Designing a nanobody against a NIPSNAP domain-containing protein

An arginine on a helix, neighbouring a group of aromatic and aliphatic side chains, marks this site on the target, a NIPSNAP domain-containing protein. All structures and outcomes here are computed predictions, and none has been checked by experiment.

Target sequence: MIHQLRIYEIFEHNKSAFHARFRDHAQRIMRKYGFEIVSMWEANSSQRTEFVYLLTWPDEVTKNAAWAKFMADEEWKEIKRVTSAEHGDLVGSIEDRVLVPTDYSPAFPGSS

Starting nanobody, numbered sequentially along its chain: EVQLVESGGGVVQPGGSLRLSCAASGFTFSTSVLYWYRQAAGIERELIASILPNGYTVYVDSVKGRFTISRDNSENTMYLQMNSLRAEDTGLYYCASEVYSGGGGPGEGRDYWGQGTLVTVSS

This is the structural model for those sequences.
Amino acid sequence: MIHQLRIYEIFEHNKSAFHARFRDHAQRIMRKYGFEIVSMWEANSSQRTEFVYLLTWPDEVTKNAAWAKFMADEEWKEIKRVTSAEHGDLVGSIEDRVLVPTDYSPAFPGSS
Amino acid sequence: EVQLVESGGGVVQPGGSLRLSCAASGFTFSTSVLYWYRQAAGIERELIASILPNGYTVYVDSVKGRFTISRDNSENTMYLQMNSLRAEDTGLYYCASEVYSGGGGPGEGRDYWGQGTLVTVSS
């Protein structure tokens, strides 16, 4: 079991459009390809506003296959094209980290 | 500023081979997801292969085992090796890339397209 931490730079002037796209479209299409989102947050630093989410995967092979299918999804590609044409770029830089739990890490809620 | 230029198309007999190249510029190639699409006359363009920044590849069933996508990050070039070509492989072949502003990983980039290179498989 591995986790994937995603940190998006988002922008105050159009973040409502970002949240609408992620809430109404990205989550649904991700779920179609087996993505499991543990949680999602907004964060602010002195330099930028961020959208942060954590994914869980059984292994890296499953992660890679799911990401390849999601990024090739024609509905998702069209949603990105339309929203970018209307609102400009909704996401700036992206940080992506694969995490392996330590042996002393508590289990997530709902594990037996 | 973003440019994708295909080359290597041509006329080939059934069973033959071609290697397509896609030269890229104007973006960070090593972190981009790259694609090959094809379009036969009168049909919508279809995705046939993709390659992630980490080298993971995906193919549609009709080309699996015959086509190989690859990337050379040192030359900013993607390739499609096409073997055992068939008449139904005839079409205009496009390279495409998901390009990210500001750097980072896959997911939220914009797609950019080349102009295409023609592949004709005929006797």

Initially, the binder's CDR2 lies against the helix bearing target N64 and A68, while CDR3 reaches target R21, W76, K80 and the nearby strands. Each mutant is made from the incumbent, the best design so far. Substituted residues belong to the binder, and the partners they touch belong to the target.

1. Binder L52 rests against target N64 and A68, while R110 grazes S84 and D89. Would swapping in L52F and R110K be an upgrade? No, it is a predicted downgrade. F52 trades N64 for W67 and K110 forms a salt bridge with D89. Hydrogen bonds appear elsewhere, but binder N54 loses its bond to N64, so the larger ring may displace CDR2.

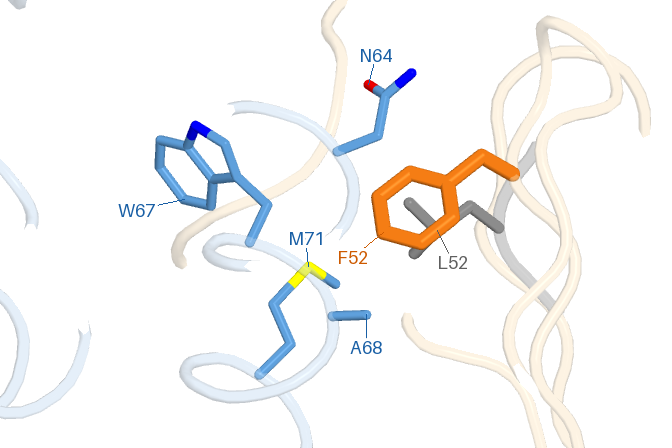
L52F beside target N64, W67, A68 and M71, with the old side chain gray, the new one orange and target residues blue. Here and below, any dashes link polar atoms that lie close in one sampled model; the text goes by what most predictions agree on, which may be fewer bonds.

2. In CDR3, E108 forms a salt bridge with target R21 and nestles against Y8, W76, V91 and I94. The G109 backbone hydrogen-bonds to K80, and R110 is peripheral. Do E108D, G109I and R110E weaken or strengthen the grip? They greatly weaken the predicted grip, leaving no reliable binding geometry. Aspartate may fall short of R21, or the loop may need glycine's flexibility.

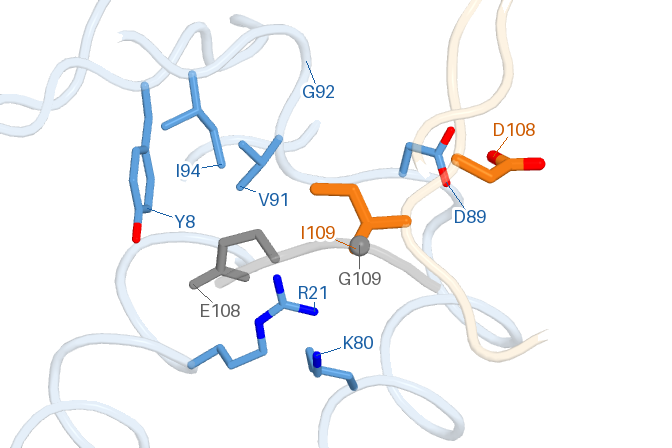
E108D and G109I, overlaid on the earlier pose, near target Y8, R21, K80 and V91.

3. Binder E98 pairs with target K80 and E108 with R21, while R110 skims S84 and D89. Should E98Y, E108R and R110K be a priority? No, predicted binding falls steeply. The binder cannot be placed with confidence, plausibly because two acids facing positive residues are gone and one has become positive itself.

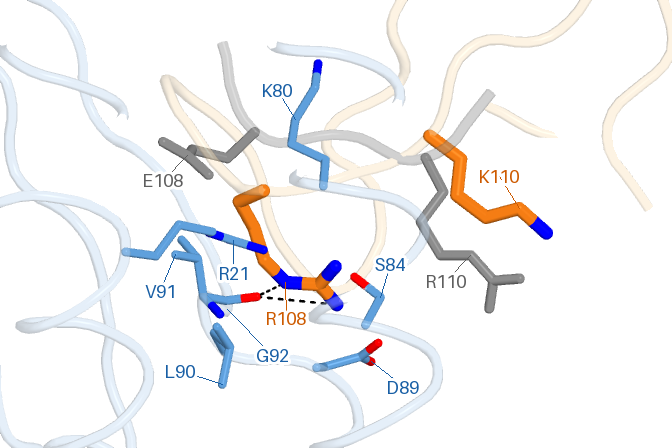
E108R and R110K near target R21, K80, S84 and D89.

4. Binder N54 hydrogen-bonds to target N64, S101 brushes D89, V91 and G92, and P106 touches M71 while its backbone bonds to R6. Would N54T, S101L and P106L hurt binding? No, little effect is expected. T54 only grazes N64 and L101 finds no lasting partner, but L106 keeps the backbone bond and meets W67, perhaps compensating.

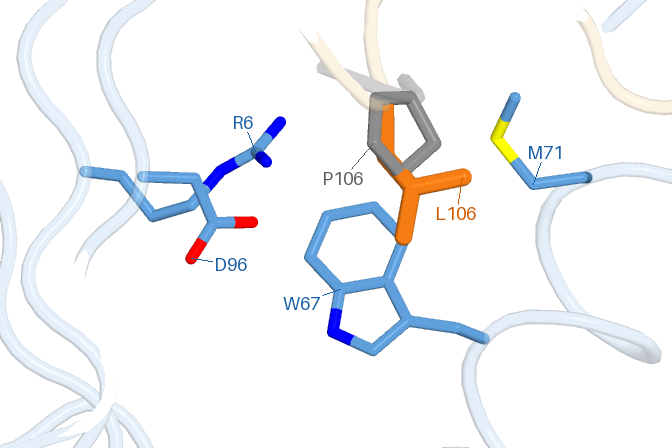
P106L beside target R6, W67, M71 and D96.

5. T31 in CDR1 has no regular partner, and S101 only skims the target. Do T31R and S101T help or hurt? Neither, by prediction, so the starting design remains the incumbent. Neither new side chain holds a contact, which probably explains the result.

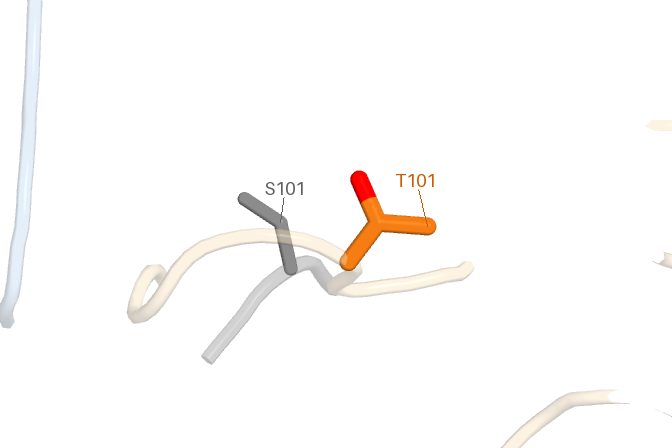
S101T, with the old binder overlaid on the new pose and no target residue near enough to draw.

6. In CDR2, T57 makes no lasting contact and V58 leans on target A68. Suppose T57A and V58E go in: is that an upgrade? Yes, a large predicted one, and this mutant becomes the incumbent. A57 remains uninvolved, while E58 still touches A68 and may benefit from the positive charge of nearby target K69. The added contacts are in CDR3: Y100 with I94, R110 with S84, and G102 backbone to backbone with G92. The local contacts do not explain that shift.

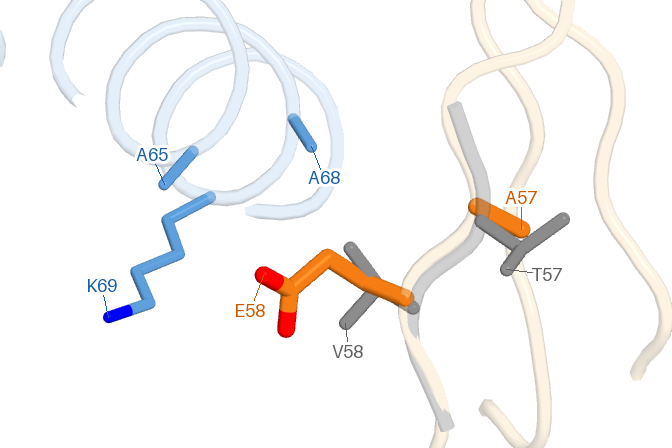
V58E and T57A near target A65, A68 and K69.

7. Binder S101 now hydrogen-bonds to target D89, R110 rests on S84, and T31 is still free. Do T31R, S101T and R110K loosen or tighten the grip? They are predicted to loosen it. R31 has no partner, T101 only brushes D89, and K110 pairs with that acid. CDR3 seems to resettle less favorably, gaining other backbone bonds but losing the contacts of E98 with M71, Y100 with I94 and G102 with G92.

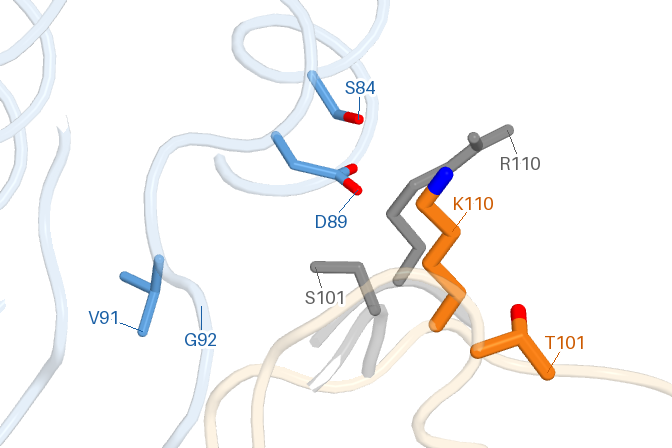
R110K and S101T near target S84, D89, V91 and G92.

8. With binder S101 again on target D89 and R110 on S84, should S101T and R110K alone be prioritized? No, modelled binding falls. T101 scarcely reaches D89, K110 disengages, and binder G102 and G103 lose their backbone bonds to the target strand. A setback therefore occurs without T31R, though either remaining substitution could cause it.

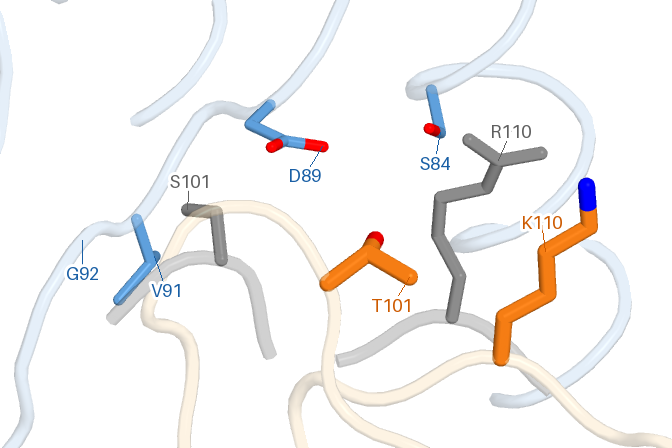
S101T and R110K beside target S84, D89, V91 and G92.

9. Binder Y35 hydrogen-bonds to target M71 and K77, Y56 covers N64, A65 and A68, and E108 bonds to Y8 as well as R21. Would Y35F, Y56N and E108T hurt? Yes, they are predicted to hurt badly, and no trustworthy pose emerges. A hydroxyl, an aromatic surface and a charge vanish together, and any of them could matter.

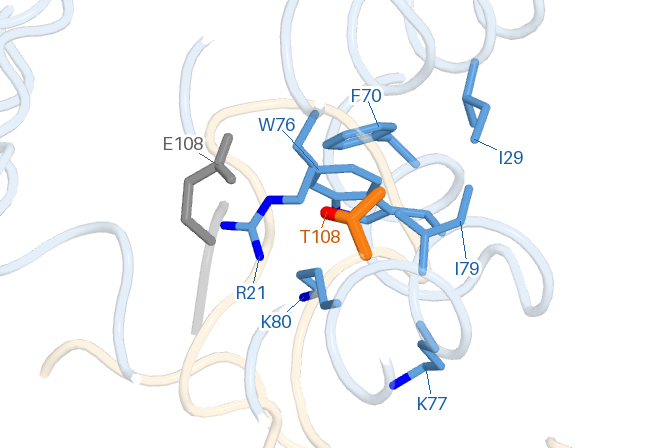
E108T, overlaid on the earlier pose, near target R21, F70, W76 and K80.

10. Binder V33 and E98 both touch target M71, E98 also pairs with K80, and R110 lies against S84. Do V33W, E98F and R110T help or hurt? They hurt predicted binding severely. W33 spreads across W67, A68 and M71, F98 keeps only M71, and T110 lets go. Binder N54 and E58 also lose their contacts, suggesting that the added bulk pushes CDR2 away from the helix.

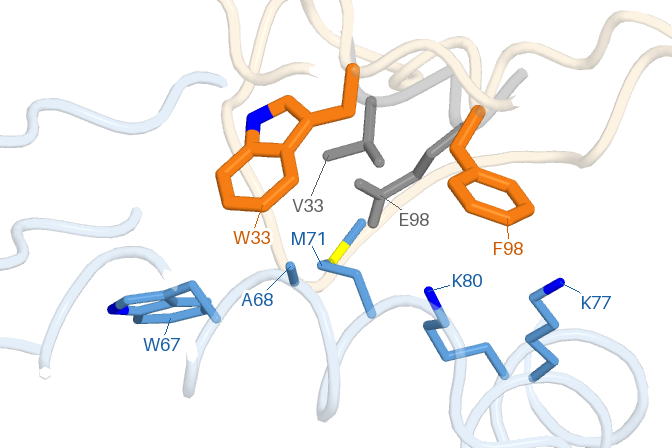
V33W and E98F beside target W67, A68, M71, K77 and K80.

11. Binder S50 grazes target A68, L52 sits against N64, W67 and A68, and G103 shares a backbone hydrogen bond with I94. Would S50P, L52I and G103L be an upgrade? No, a computed downgrade. P50 meets A68 and A72, but I52 misses W67, and both L103 and binder G102 lose their strand bonds. Leucine may resist a backbone shape that glycine allows.

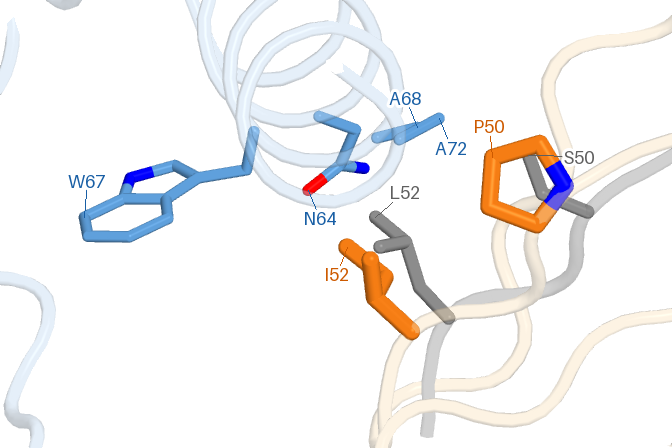
L52I and S50P beside target N64, W67, A68 and A72.

12. Binder E98 and E108 form salt bridges with target K80 and R21, respectively. Do E98F and E108D weaken or strengthen the hold? They sharply weaken the modelled hold, and the binder's placement becomes uncertain. Both mutants carrying D108 fare this way, hinting that charge without glutamate's reach is insufficient, although neither isolates that substitution.

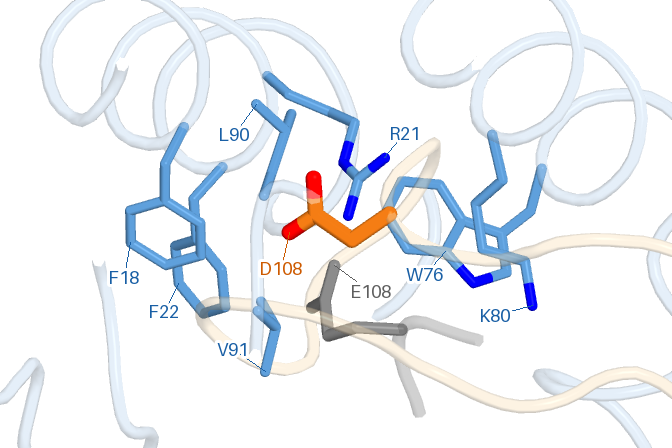
E108D, overlaid on the earlier pose, near target F18, R21, F22 and W76.

13. Binder T31 is free, Y100 leans on target I94, and S101 bonds to D89. Should T31R, Y100S and S101T be a priority? Yes, predicted binding rises greatly, making this the incumbent. R31 and S100 touch only lightly, while T101 both bonds to and presses against D89. Binder E58 gains a salt bridge with K69, and G105 and E108 gain backbone bonds to I94 and R21, respectively, although E98 releases K80. Since T31R and S101T bring no gain in earlier mutants, the smaller residue at 100 may let the loop settle, but it is not tested alone.

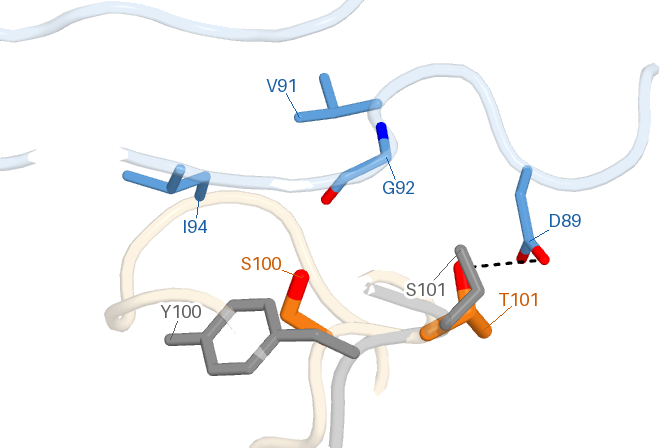
S101T and Y100S beside target D89, V91, G92 and I94.

14. Binder E98 now touches only target M71, S100 skims G92 and I94, and T101 holds D89. Would E98D, S100Y and T101S hurt? Yes, they are expected to. D98 pairs with K80 and Y100 regains I94, but S101 leaves D89 and binder E108 loses its backbone bond to R21. The seating of the loop may count for more than the recovered contacts.

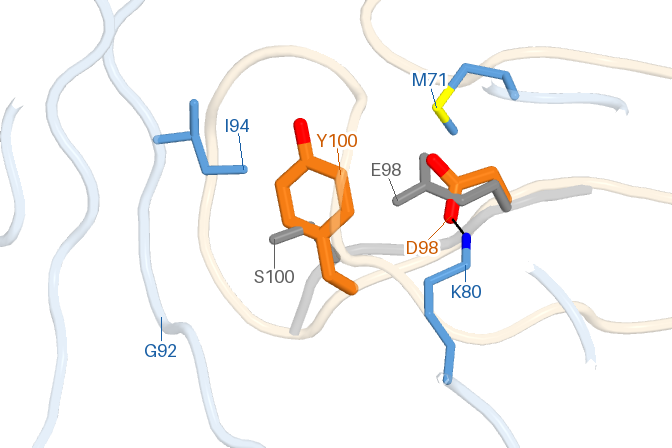
S100Y and E98D near target M71, K80, G92 and I94.

15. Binder S100 lightly touches the target strand, while E108 bonds to Y8 and R21. Do S100R and E108W help or hurt? They hurt greatly in the prediction. R100 meets I94, and W108 reaches a broad hydrophobic surface including F22, M30 and F70. That packing apparently cannot replace the lost polar bonds.

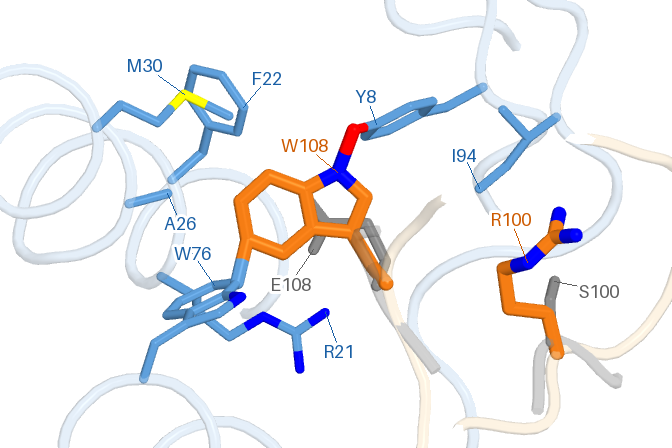
E108W and S100R among target Y8, R21, F22, M30, W76 and I94.

16. Binder L52 contacts target N64, W67 and A68, and E98 contacts M71. Would swapping in L52F and E98D be an upgrade? No, it is a large predicted downgrade. F52 again loses N64. Although D98 and binder D111 both pair with K80, binder V33 leaves M71 and Y35 loses its hydrogen bonds. The ring may wedge this face of the nanobody off the target.

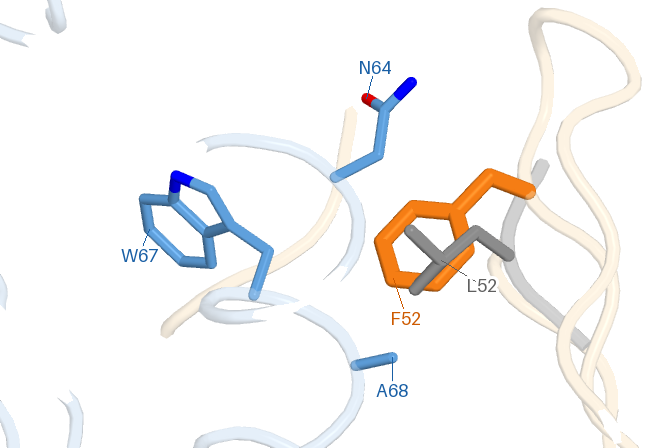
L52F beside target N64, W67 and A68.

17. Binder Y56 covers target N64, A65 and A68, G104 brushes I94, and E108 holds Y8 and R21. Do Y56S, G104P and E108V weaken or strengthen the grip? The computed grip is far weaker. S56 keeps only N64, P104 and V108 make glancing contacts, and binder G105 and G107 lose backbone bonds. Reduced packing, lost charge and a stiffer loop could all contribute.

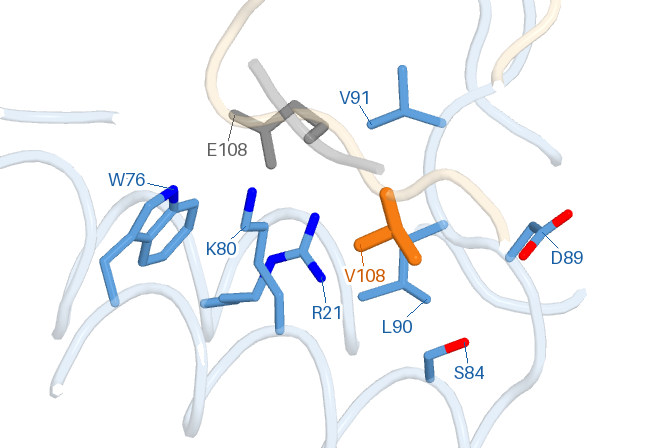
E108V near target R21, W76, K80 and V91.

18. Binder L52 fits against target N64, W67 and A68, and E108 engages Y8 and R21. Should L52Y and E108M be prioritized? No, expected binding drops steeply, with no dependable pose. Methionine offers length without charge, while tyrosine may crowd the helix as phenylalanine seems to.

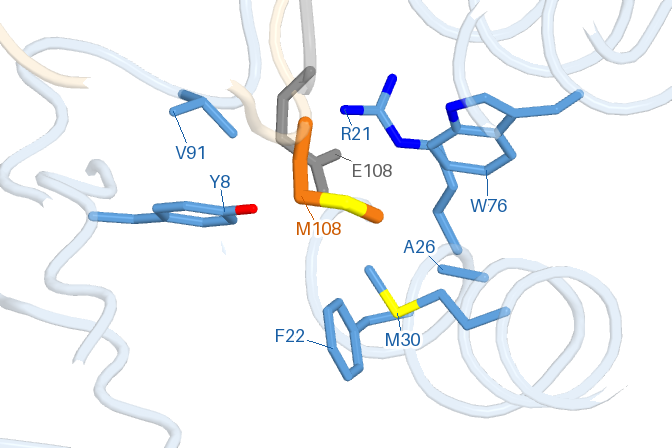
E108M among target Y8, R21, F22, M30, W76 and V91.

The best design overall is mutant 13, which carries T31R, T57A, V58E, Y100S and S101T. Its interface is modelled with confidence, and it is predicted to bind far better than the start.

Final sequence: EVQLVESGGGVVQPGGSLRLSCAASGFTFSRSVLYWYRQAAGIERELIASILPNGYAEYVDSVKGRFTISRDNSENTMYLQMNSLRAEDTGLYYCASEVSTGGGGPGEGRDYWGQGTLVTVSS

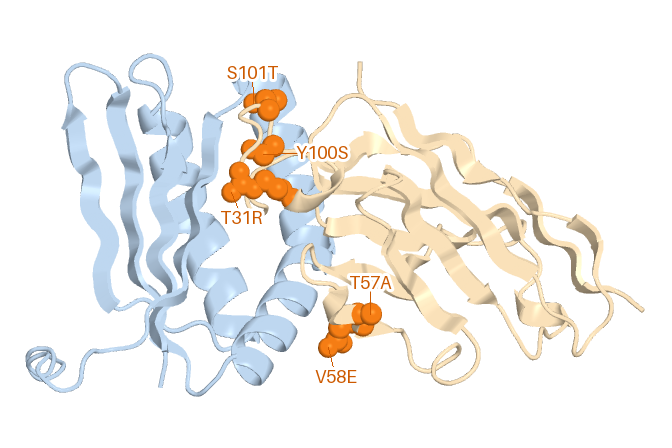
The final complex, with the target pale blue, the binder pale orange and side chains that differ from the start as orange spheres.

Against this target, the predictions favor glutamate at binder position 108, long enough to lie along target W76, V91 and I94 while bonding to R21 and Y8. Every mutant replacing it fares far worse, though each also carries other substitutions. They also favor a glycine-rich CDR3 whose backbone can bond to target R6, W76, K80 and I94, with a small serine at 100, threonine at 101 against D89, and arginine retained at 110.

Along the target helix, the favored binder has V33 and E98 on M71, the Y35 hydroxyl bonding to M71 and K77, L52 and Y56 over N64 and A68, and E58 facing K69. The predictions argue against aromatic bulk at binder positions 33, 52 and 98, lysine at 110, and replacing the CDR3 glycines, all judged from combined substitutions. An extra salt bridge or broader packing tends not to pay when the surrounding contacts come loose.